# Designing a minibinder against a hymenopteran globin

The target was a globin domain-containing protein from Hymenoptera.

Target sequence: MGSSVSLFWGSANDNVLDPATGLTGRQKKLVQNMWAVVRKEPIPNGVAIMLAYFKKYPEYQKVFTHFKDVPLEELSANKKFQAHCLNIVTALNNVIDSINDPALLEANLVAIGERHHRRGQTKEQFLHLKEVIAEVLRQKLGAKFTAETAEAWNKTIDAAYTGIFQPFST

Starting binder: MTEFQEFLEDLREFMRRAERATGRISGRLLRFALAMVQLFILMFGVDEGDPENARALQEFADEVEEAYERNNQ

The predicted pose of the binder on its target:
């Protein structure tokens, strides 16, 4: 009972902005709740993300020797592809969990202040991944993928990318 | 430099900035860096058997391990 009351009062800090990421506590909760949907069914959701990625950017499929000649409609049943997508979701879980780490957030704040300009195909491919994940989440969550949730997602991924790349504002 | 090599260099620079700013490399920061490398490999079809990619990965791993040991002894 006391723990439940404390949890609610702790949630009252939902409007406190974390200056390292630009995320409020509420936004961090929105991201965690949204991503929990993905991580509950990591293979189907990882497959959905990767199929959307290859559908929108077919050139990215061509770099995978095992998958480049497999039609998209056959990839979802391909066990090697399913394992690959599970590994992608696992890596994304670690990135998202690490963003909520105070030490990582502090490092990202320093990186923002010491930003360097680096342009390249890698940066663009990561931005395309961010967009595709957001599109898949919007389709899966429907009305629950609010503008506020989309903003929280974008801020989370931008925080992960900031120290490595100069993220585009769109 | 290849796109993978550039990515690893950017991530090394991020790790150095983090160490300089905070005085240490945390286990969570290390996990973040390794997760980003894994994500790159998985998303962009990096051939880990390619000797140049293997060398670049080893150099990255050696530098990160040295920084971790320096800051967590």
């Amino acid at each position: 009972m006391g723990s439940s009351v404390s949890l609610f009062w702790g949630s009252a800090n939902d409007n406190v902005l974390d200056p390292a990421t630009g995320l409020t506590g509420r936004q961090k909760k929105l991201v965690q709740n949204m991503w929990a949907v993905v991580r509950k069914e990591p293979i189907p959701n990882g497959v959905a993300i990767m199929l959307a990625y290859f559908k929108k950017y077919p050139e990215y499929q061509k770099v995978f020797t095992h998958f480049k000649d497999v039609p998209l409609e056959e990839l979802s049943a391909n066990k090697k592809f399913q394992a690959h997508c599970l590994n992608i979701v696992t890596a994304l879980n670690n990135v998202i969990d690490s963003i909520n780490d105070p030490a990582l957030l502090e490092a990202n704040l320093v990186a923002i202040g010491e930003r360097h300009h680096r342009r390249g195909q890698t940066k663009e491919q990561f931005l395309h991944l961010k967009e595709v994940i957001a599109e898949v989440l919007r389709q899966k969550l429907g009305a629950k993928f609010t503008a506020e949730t989309a903003e929280a997602w974008n801020k989370t991924i931008d925080a992960a990318y900031t120290g490595i790349f100069q993220p585009f504002s769109t | 430099m290849t796109e993978f090599q550039e990515f690893l260099e950017d991530l090394r620079e991020f790790m150095r900035r983090a160490e300089r700013a905070t005085g240490r490399i945390s286990g969570r920061l290390l996990r973040f860096a390794l997760a980003m490398v894994q994500l790159f490999i998985l998303m962009f079809g990096v051939d880990e058997g390619d000797p140049e990619n293997a060398r670049a990965l080893q150099e990255f791993a050696d530098e990160v391990e040295e920084a971790y040991e320096r800051n967590n002894q």

All structures and effects on binding described here were computed, not measured.

## Glycine in place of Leu42

We began in the binder's second helix, where Leu42 lay against the target's His84, Asn87 and Ile88. Glycine here was predicted to strengthen binding, and this mutant became the reference. The side-chain contacts vanished, but a backbone hydrogen bond to His84 survived, and the binder's Ala35 reached the target's Ala91. Perhaps removing bulk let the helix settle more comfortably.

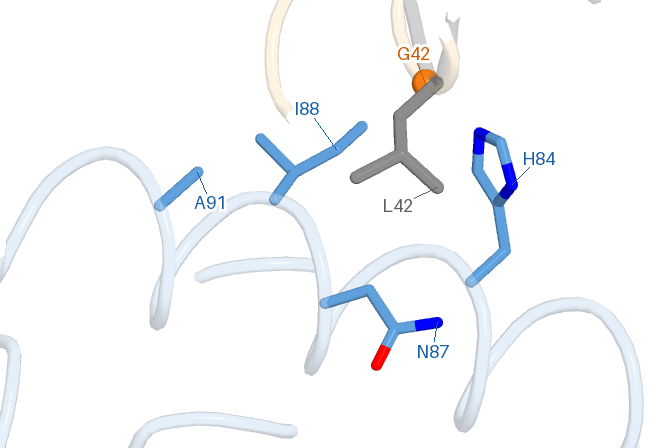
Glycine in place of Leu42 near the target's His84, Asn87 and Ile88, with the old side chain gray, the new residue orange and the target's residues blue. Each close-up shows one of several predicted models, with close polar atoms joined by dashes; the text counts only contacts that most of the models share.

## Proline, tyrosine and threonine in place of Arg28, Leu29 and Met43

In the reference, Arg28 hydrogen-bonded to the target's Asp97 backbone, Leu29 touched its Asp101 and Leu104, and Met43 sat among its Met50, Tyr53, Ile88 and Leu129. The predicted effect was strongly negative. The hydrogen bonds from positions 28 and 29 disappeared, and threonine reached only Tyr53 and Leu129. A short, polar side chain probably suited that greasy pocket poorly, though any of the changes could have contributed.

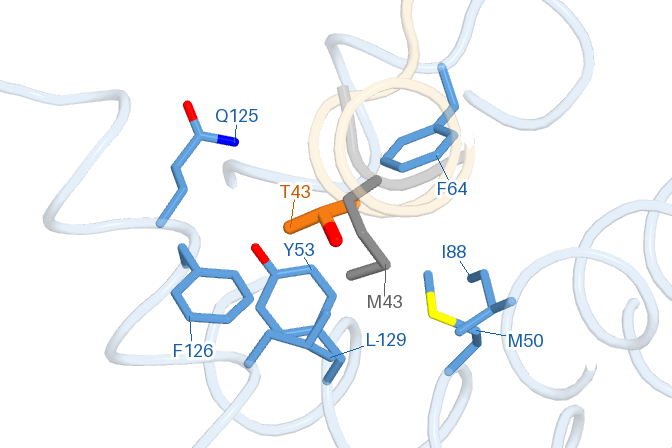
Threonine in place of Met43, with the target's Met50, Tyr53, Ile88 and Leu129.

## Glutamine and serine in place of Glu6 and Arg28

Glu6, in the first helix, formed a salt bridge with the target's Arg119, while Arg28 met its Asp97 and Asp101. Together, the changes were predicted to be advantageous, and both joined the reference. Glutamine still touched Arg119 and serine Asp101, but the salt bridge and the hydrogen bond to Asp97 were gone. The contacts offered no explanation for the gain.

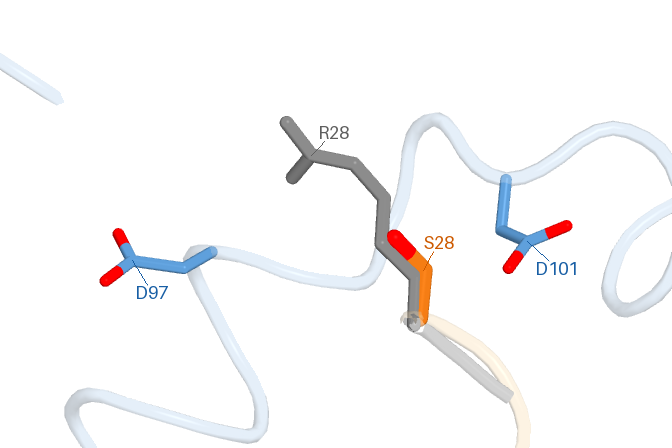
Serine in place of Arg28, beside the target's Asp97 and Asp101.

## Arginine, glycine and methionine in place of Ala21, Ala35 and Phe44

Ala21 touched the target's Glu106, Ala35 its Ala91 and Asn94, and Phe44 its Thr122, Gln125 and Phe126. This mutant was predicted to weaken binding. Methionine kept phenylalanine's partners, but arginine shifted to the target's Val110 and glycine only grazed the surface. The cost may therefore have arisen at position 21 or 35.

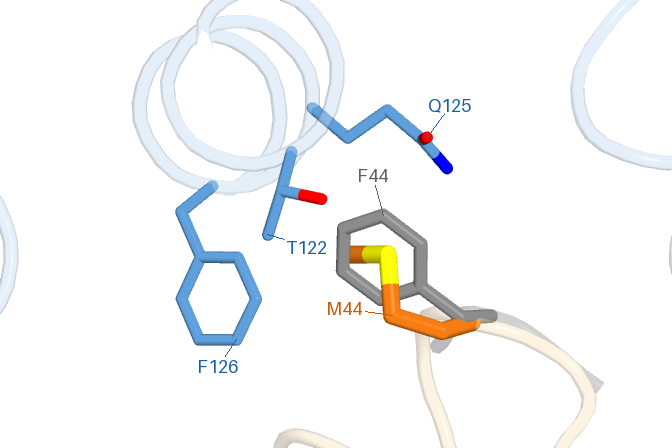
Methionine in place of Phe44, with the target's Thr122, Gln125 and Phe126.

## Leucine and asparagine in place of Phe40 and Met43

Phe40 rested on the target's Thr122 and Phe126, and Met43 occupied the pocket around its Tyr53 and Leu129. The pair of changes was predicted to be severely damaging. No reliable bound arrangement emerged, so there were no new contacts to read. Burying a polar amide is generally costly, but losing the aromatic ring could also have mattered.

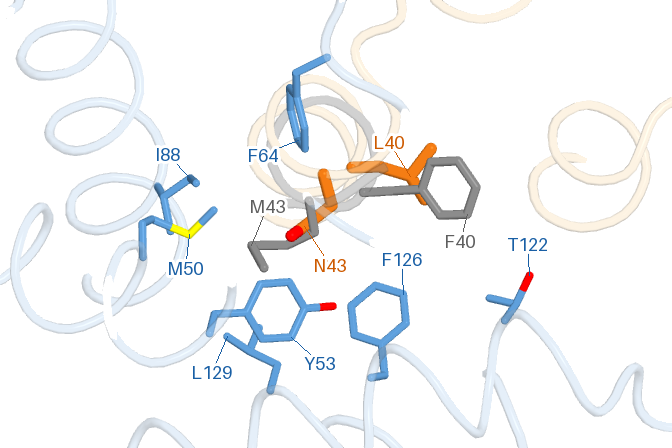
Leucine and asparagine in place of Phe40 and Met43, laid onto the reference pose near the target's Tyr53, Phe126 and Leu129.

## Glutamate in place of Gln38

Gln38 only brushed the target's Ala91. With glutamate there, the predicted effect was negative. The local contact remained faint, while the binder's distant Arg17 lost its salt bridge to the target's Glu114. Nothing at position 38 itself explained the result.

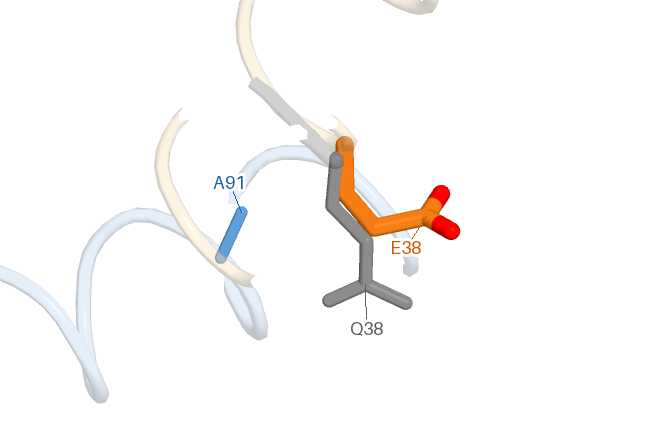
Glutamate in place of Gln38, beside the target's Ala91.

## Methionine in place of Phe44

Here we saw this change alone, at a residue lying against the target's Thr122, Gln125 and Phe126. It was predicted to be tolerated, and the reference stayed as it was. Methionine touched the same residues, suggesting that a flexible hydrophobic chain could stand in for the ring.

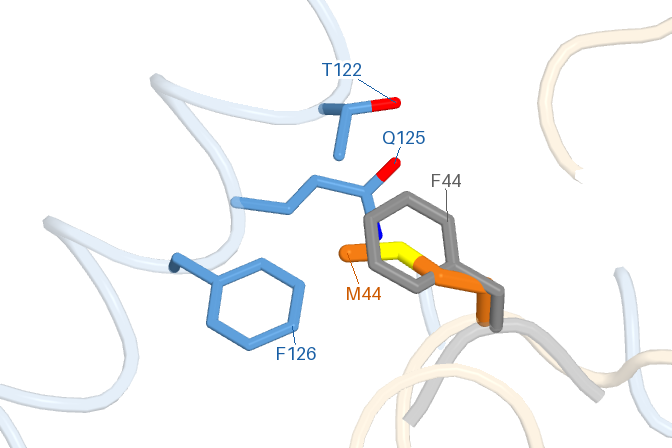
Methionine in place of Phe44, against the target's Thr122, Gln125 and Phe126.

## Leucine in place of Met43

Now back to Met43, nestled among the target's Met50, Tyr53, Ile88 and Leu129. Leucine left predicted binding essentially unchanged and was not adopted. It gave up Met50 and Ile88, but gained the target's Phe126 and a backbone hydrogen bond to Gln125. Set beside the threonine and asparagine mutants, this suggested that hydrophobic bulk mattered more than the exact partners.

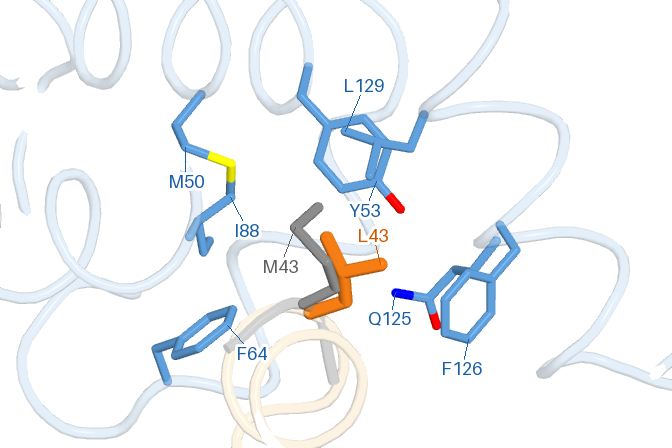
Leucine in place of Met43, among the target's Tyr53, Gln125, Phe126 and Leu129.

## Leucine in place of Phe14 and Met43, methionine in place of Phe44

This mutant combined the preceding two changes with one at Phe14, which contacted the target's Leu104, Ala107 and Gly163. It was predicted to strengthen binding, and all three changes entered the reference. Leu14 kept the same partners, the binder's Arg17 reached the target's Ala107, and Arg20 took over the salt bridge to Glu114. The smaller residue may have let the first helix fit better. However, Leu14 was never tested alone, so the benefit could have depended on the combination.

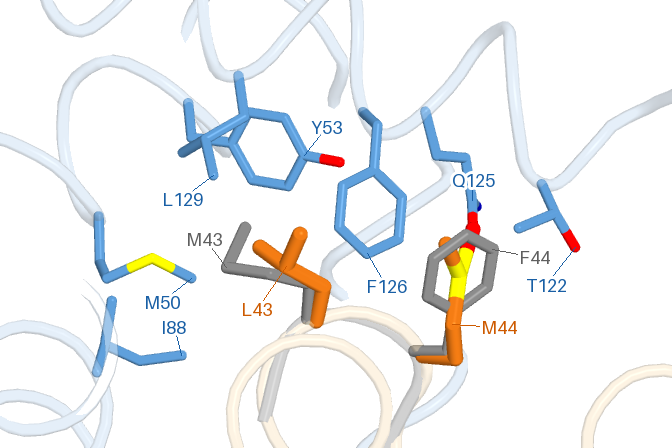
Leucine and methionine in place of Met43 and Phe44, with the target's Tyr53, Thr122, Gln125, Phe126 and Leu129.

## Methionine and histidine in place of Ala18 and Ser28

Both original residues were small, Ala18 touching the target's Ala103 and Ser28 its Asp101. Their replacement was predicted to weaken binding sharply. Methionine reached the target's Glu106 and Val110, and histidine added Pro102 and Ala103, but the binder's Leu14 and Arg17 lost contacts. The added bulk plausibly displaced the first helix.

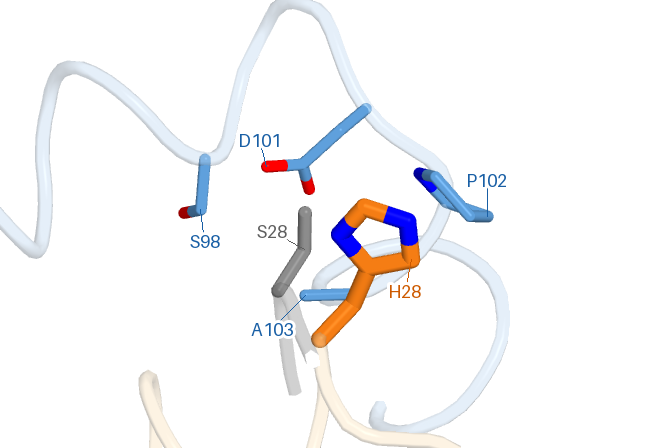
Histidine in place of Ser28, near the target's Asp101, Pro102 and Ala103.

## Glutamate, alanine and glycine in place of Gln5, Leu29 and Ala35

Gln5 had no lasting partner, Leu29 leaned on the target's Leu104, and Ala35 met its Asn94. The predicted effect was negative. Glutamate found no partner either, alanine kept a backbone hydrogen bond to the target's Asp101 but lost Leu104, and glycine made only glancing contact. Thinner hydrophobic packing was a possible cause, though no change was isolated.

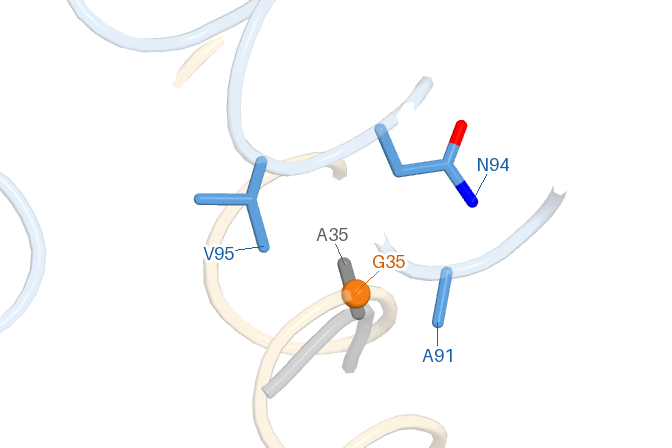
Glycine in place of Ala35, opposite the target's Ala91, Asn94 and Val95.

## Tryptophan in place of Phe32

Phe32 sat in a hydrophobic patch formed by the target's Val95, Leu104, Ala160 and Ile164. Tryptophan was predicted to be damaging. It hydrogen-bonded to the Ala160 backbone, but traded Val95 and Ile164 for Ala107 and Gly163, while the binder's Leu14 lost Leu104. The larger ring seemed to fit poorly and crowd its neighbor.

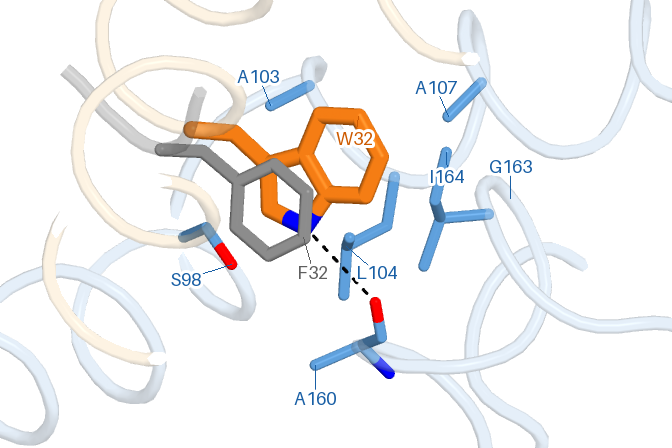
Tryptophan in place of Phe32, with the target's Leu104, Ala107, Ala160 and Ile164.

## Arginine, glycine and glutamate in place of Leu30, Ala35 and Gln38

Leu30 made no consistent contact, while Ala35 and Gln38 touched the target's Asn94 and Ala91, respectively. The mutant was predicted to be tolerated, without displacing the reference. Arginine stayed clear of the target, and the other two barely reached it. So neither Gly35 nor Glu38 always lowered predicted binding, although the contacts did not reveal why.

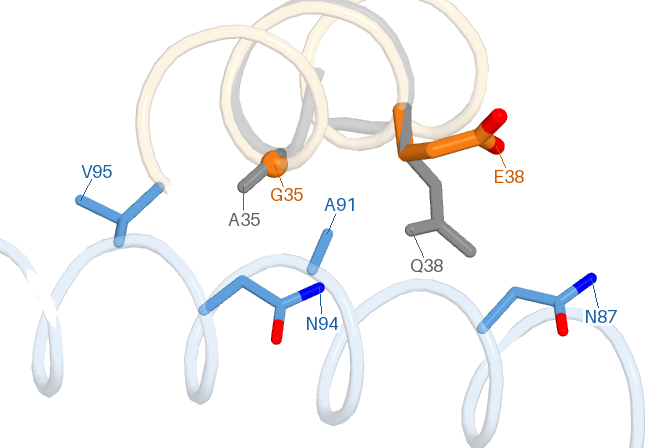
Glycine and glutamate in place of Ala35 and Gln38, near the target's Ala91, Asn94 and Val95.

## Isoleucine, arginine and glycine in place of Ala18, Ala21 and Ala35

These alanines faced the target's Ala103, Glu106 and Asn94, in that order. Replacing them was predicted to weaken binding. Isoleucine moved to the target's Ala107, arginine to Val110, and glycine again hardly touched. The binder's Leu14 lost Leu104 and Ala107, hinting once more that larger residues had nudged the first helix aside.

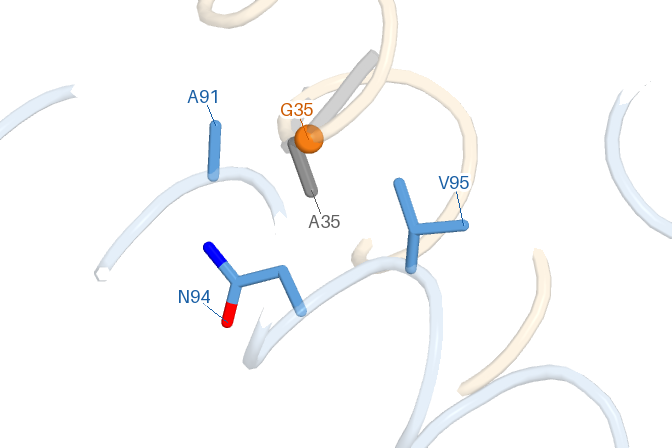
Glycine in place of Ala35, beside the target's Ala91, Asn94 and Val95.

## Histidine in place of Arg20 and Gly45

Arg20 formed a salt bridge with the target's Glu114, and Gly45, in a loop, skimmed its Val63 and Phe64. The predicted effect was strongly negative, and the mutant could not be placed on the target with confidence. A mostly uncharged histidine would replace the salt bridge poorly, and one at position 45 might crowd the target or strain the loop.

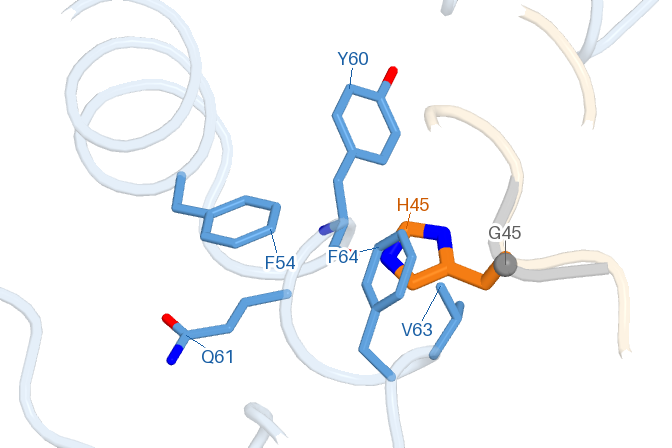
Histidine in place of Gly45, laid onto the reference pose near the target's Val63 and Phe64.

## The final design and what the target wants

The best design carried Gln6, Leu14, Ser28, Gly42, Leu43 and Met44. It had a confidently modelled interface and was predicted to bind far better than the starting design.

Final binder: MTEFQQFLEDLRELMRRAERATGRISGSLLRFALAMVQLFIGLMGVDEGDPENARALQEFADEVEEAYERNNQ

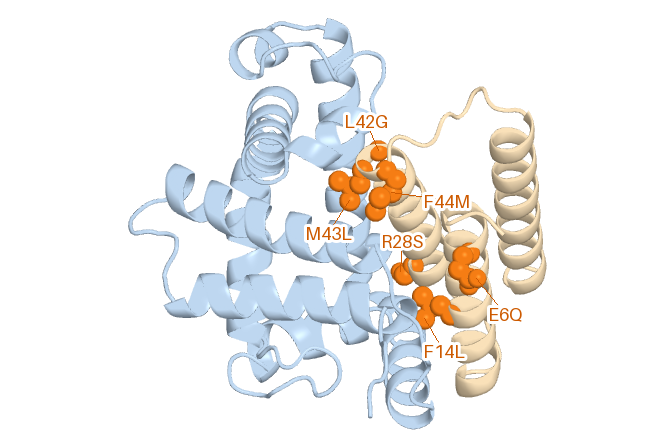
The final complex, with the target pale blue, the binder pale orange and the changed side chains as orange spheres.

So what did the predictions favor? Above all, they favored a well-fitted hydrophobic face. The binder's Phe7, Leu11, Phe32, Met36, Leu39 and Phe40 covered the target surface around Val95, Phe126 and Ile164, although most were never varied. Position 43 accepted leucine or methionine, and position 44 methionine or phenylalanine. The best design had leucine at 14 and 29, alanine at 18 and 21, and glycine at 42, where removing the side chain was enough for a predicted gain. Around this face, the binder's Asp10, Arg20 and Arg31 paired with the target's Arg118, Glu114 and Asp97.

The predictions argued against tryptophan at 32 and, less consistently, glutamate at 38. They also disfavored mutants with short polar residues at 43, larger residues at 18 or 21, or histidine at both 20 and 45, though these changes were only seen in combination. Overall, fit appeared to count for more than size.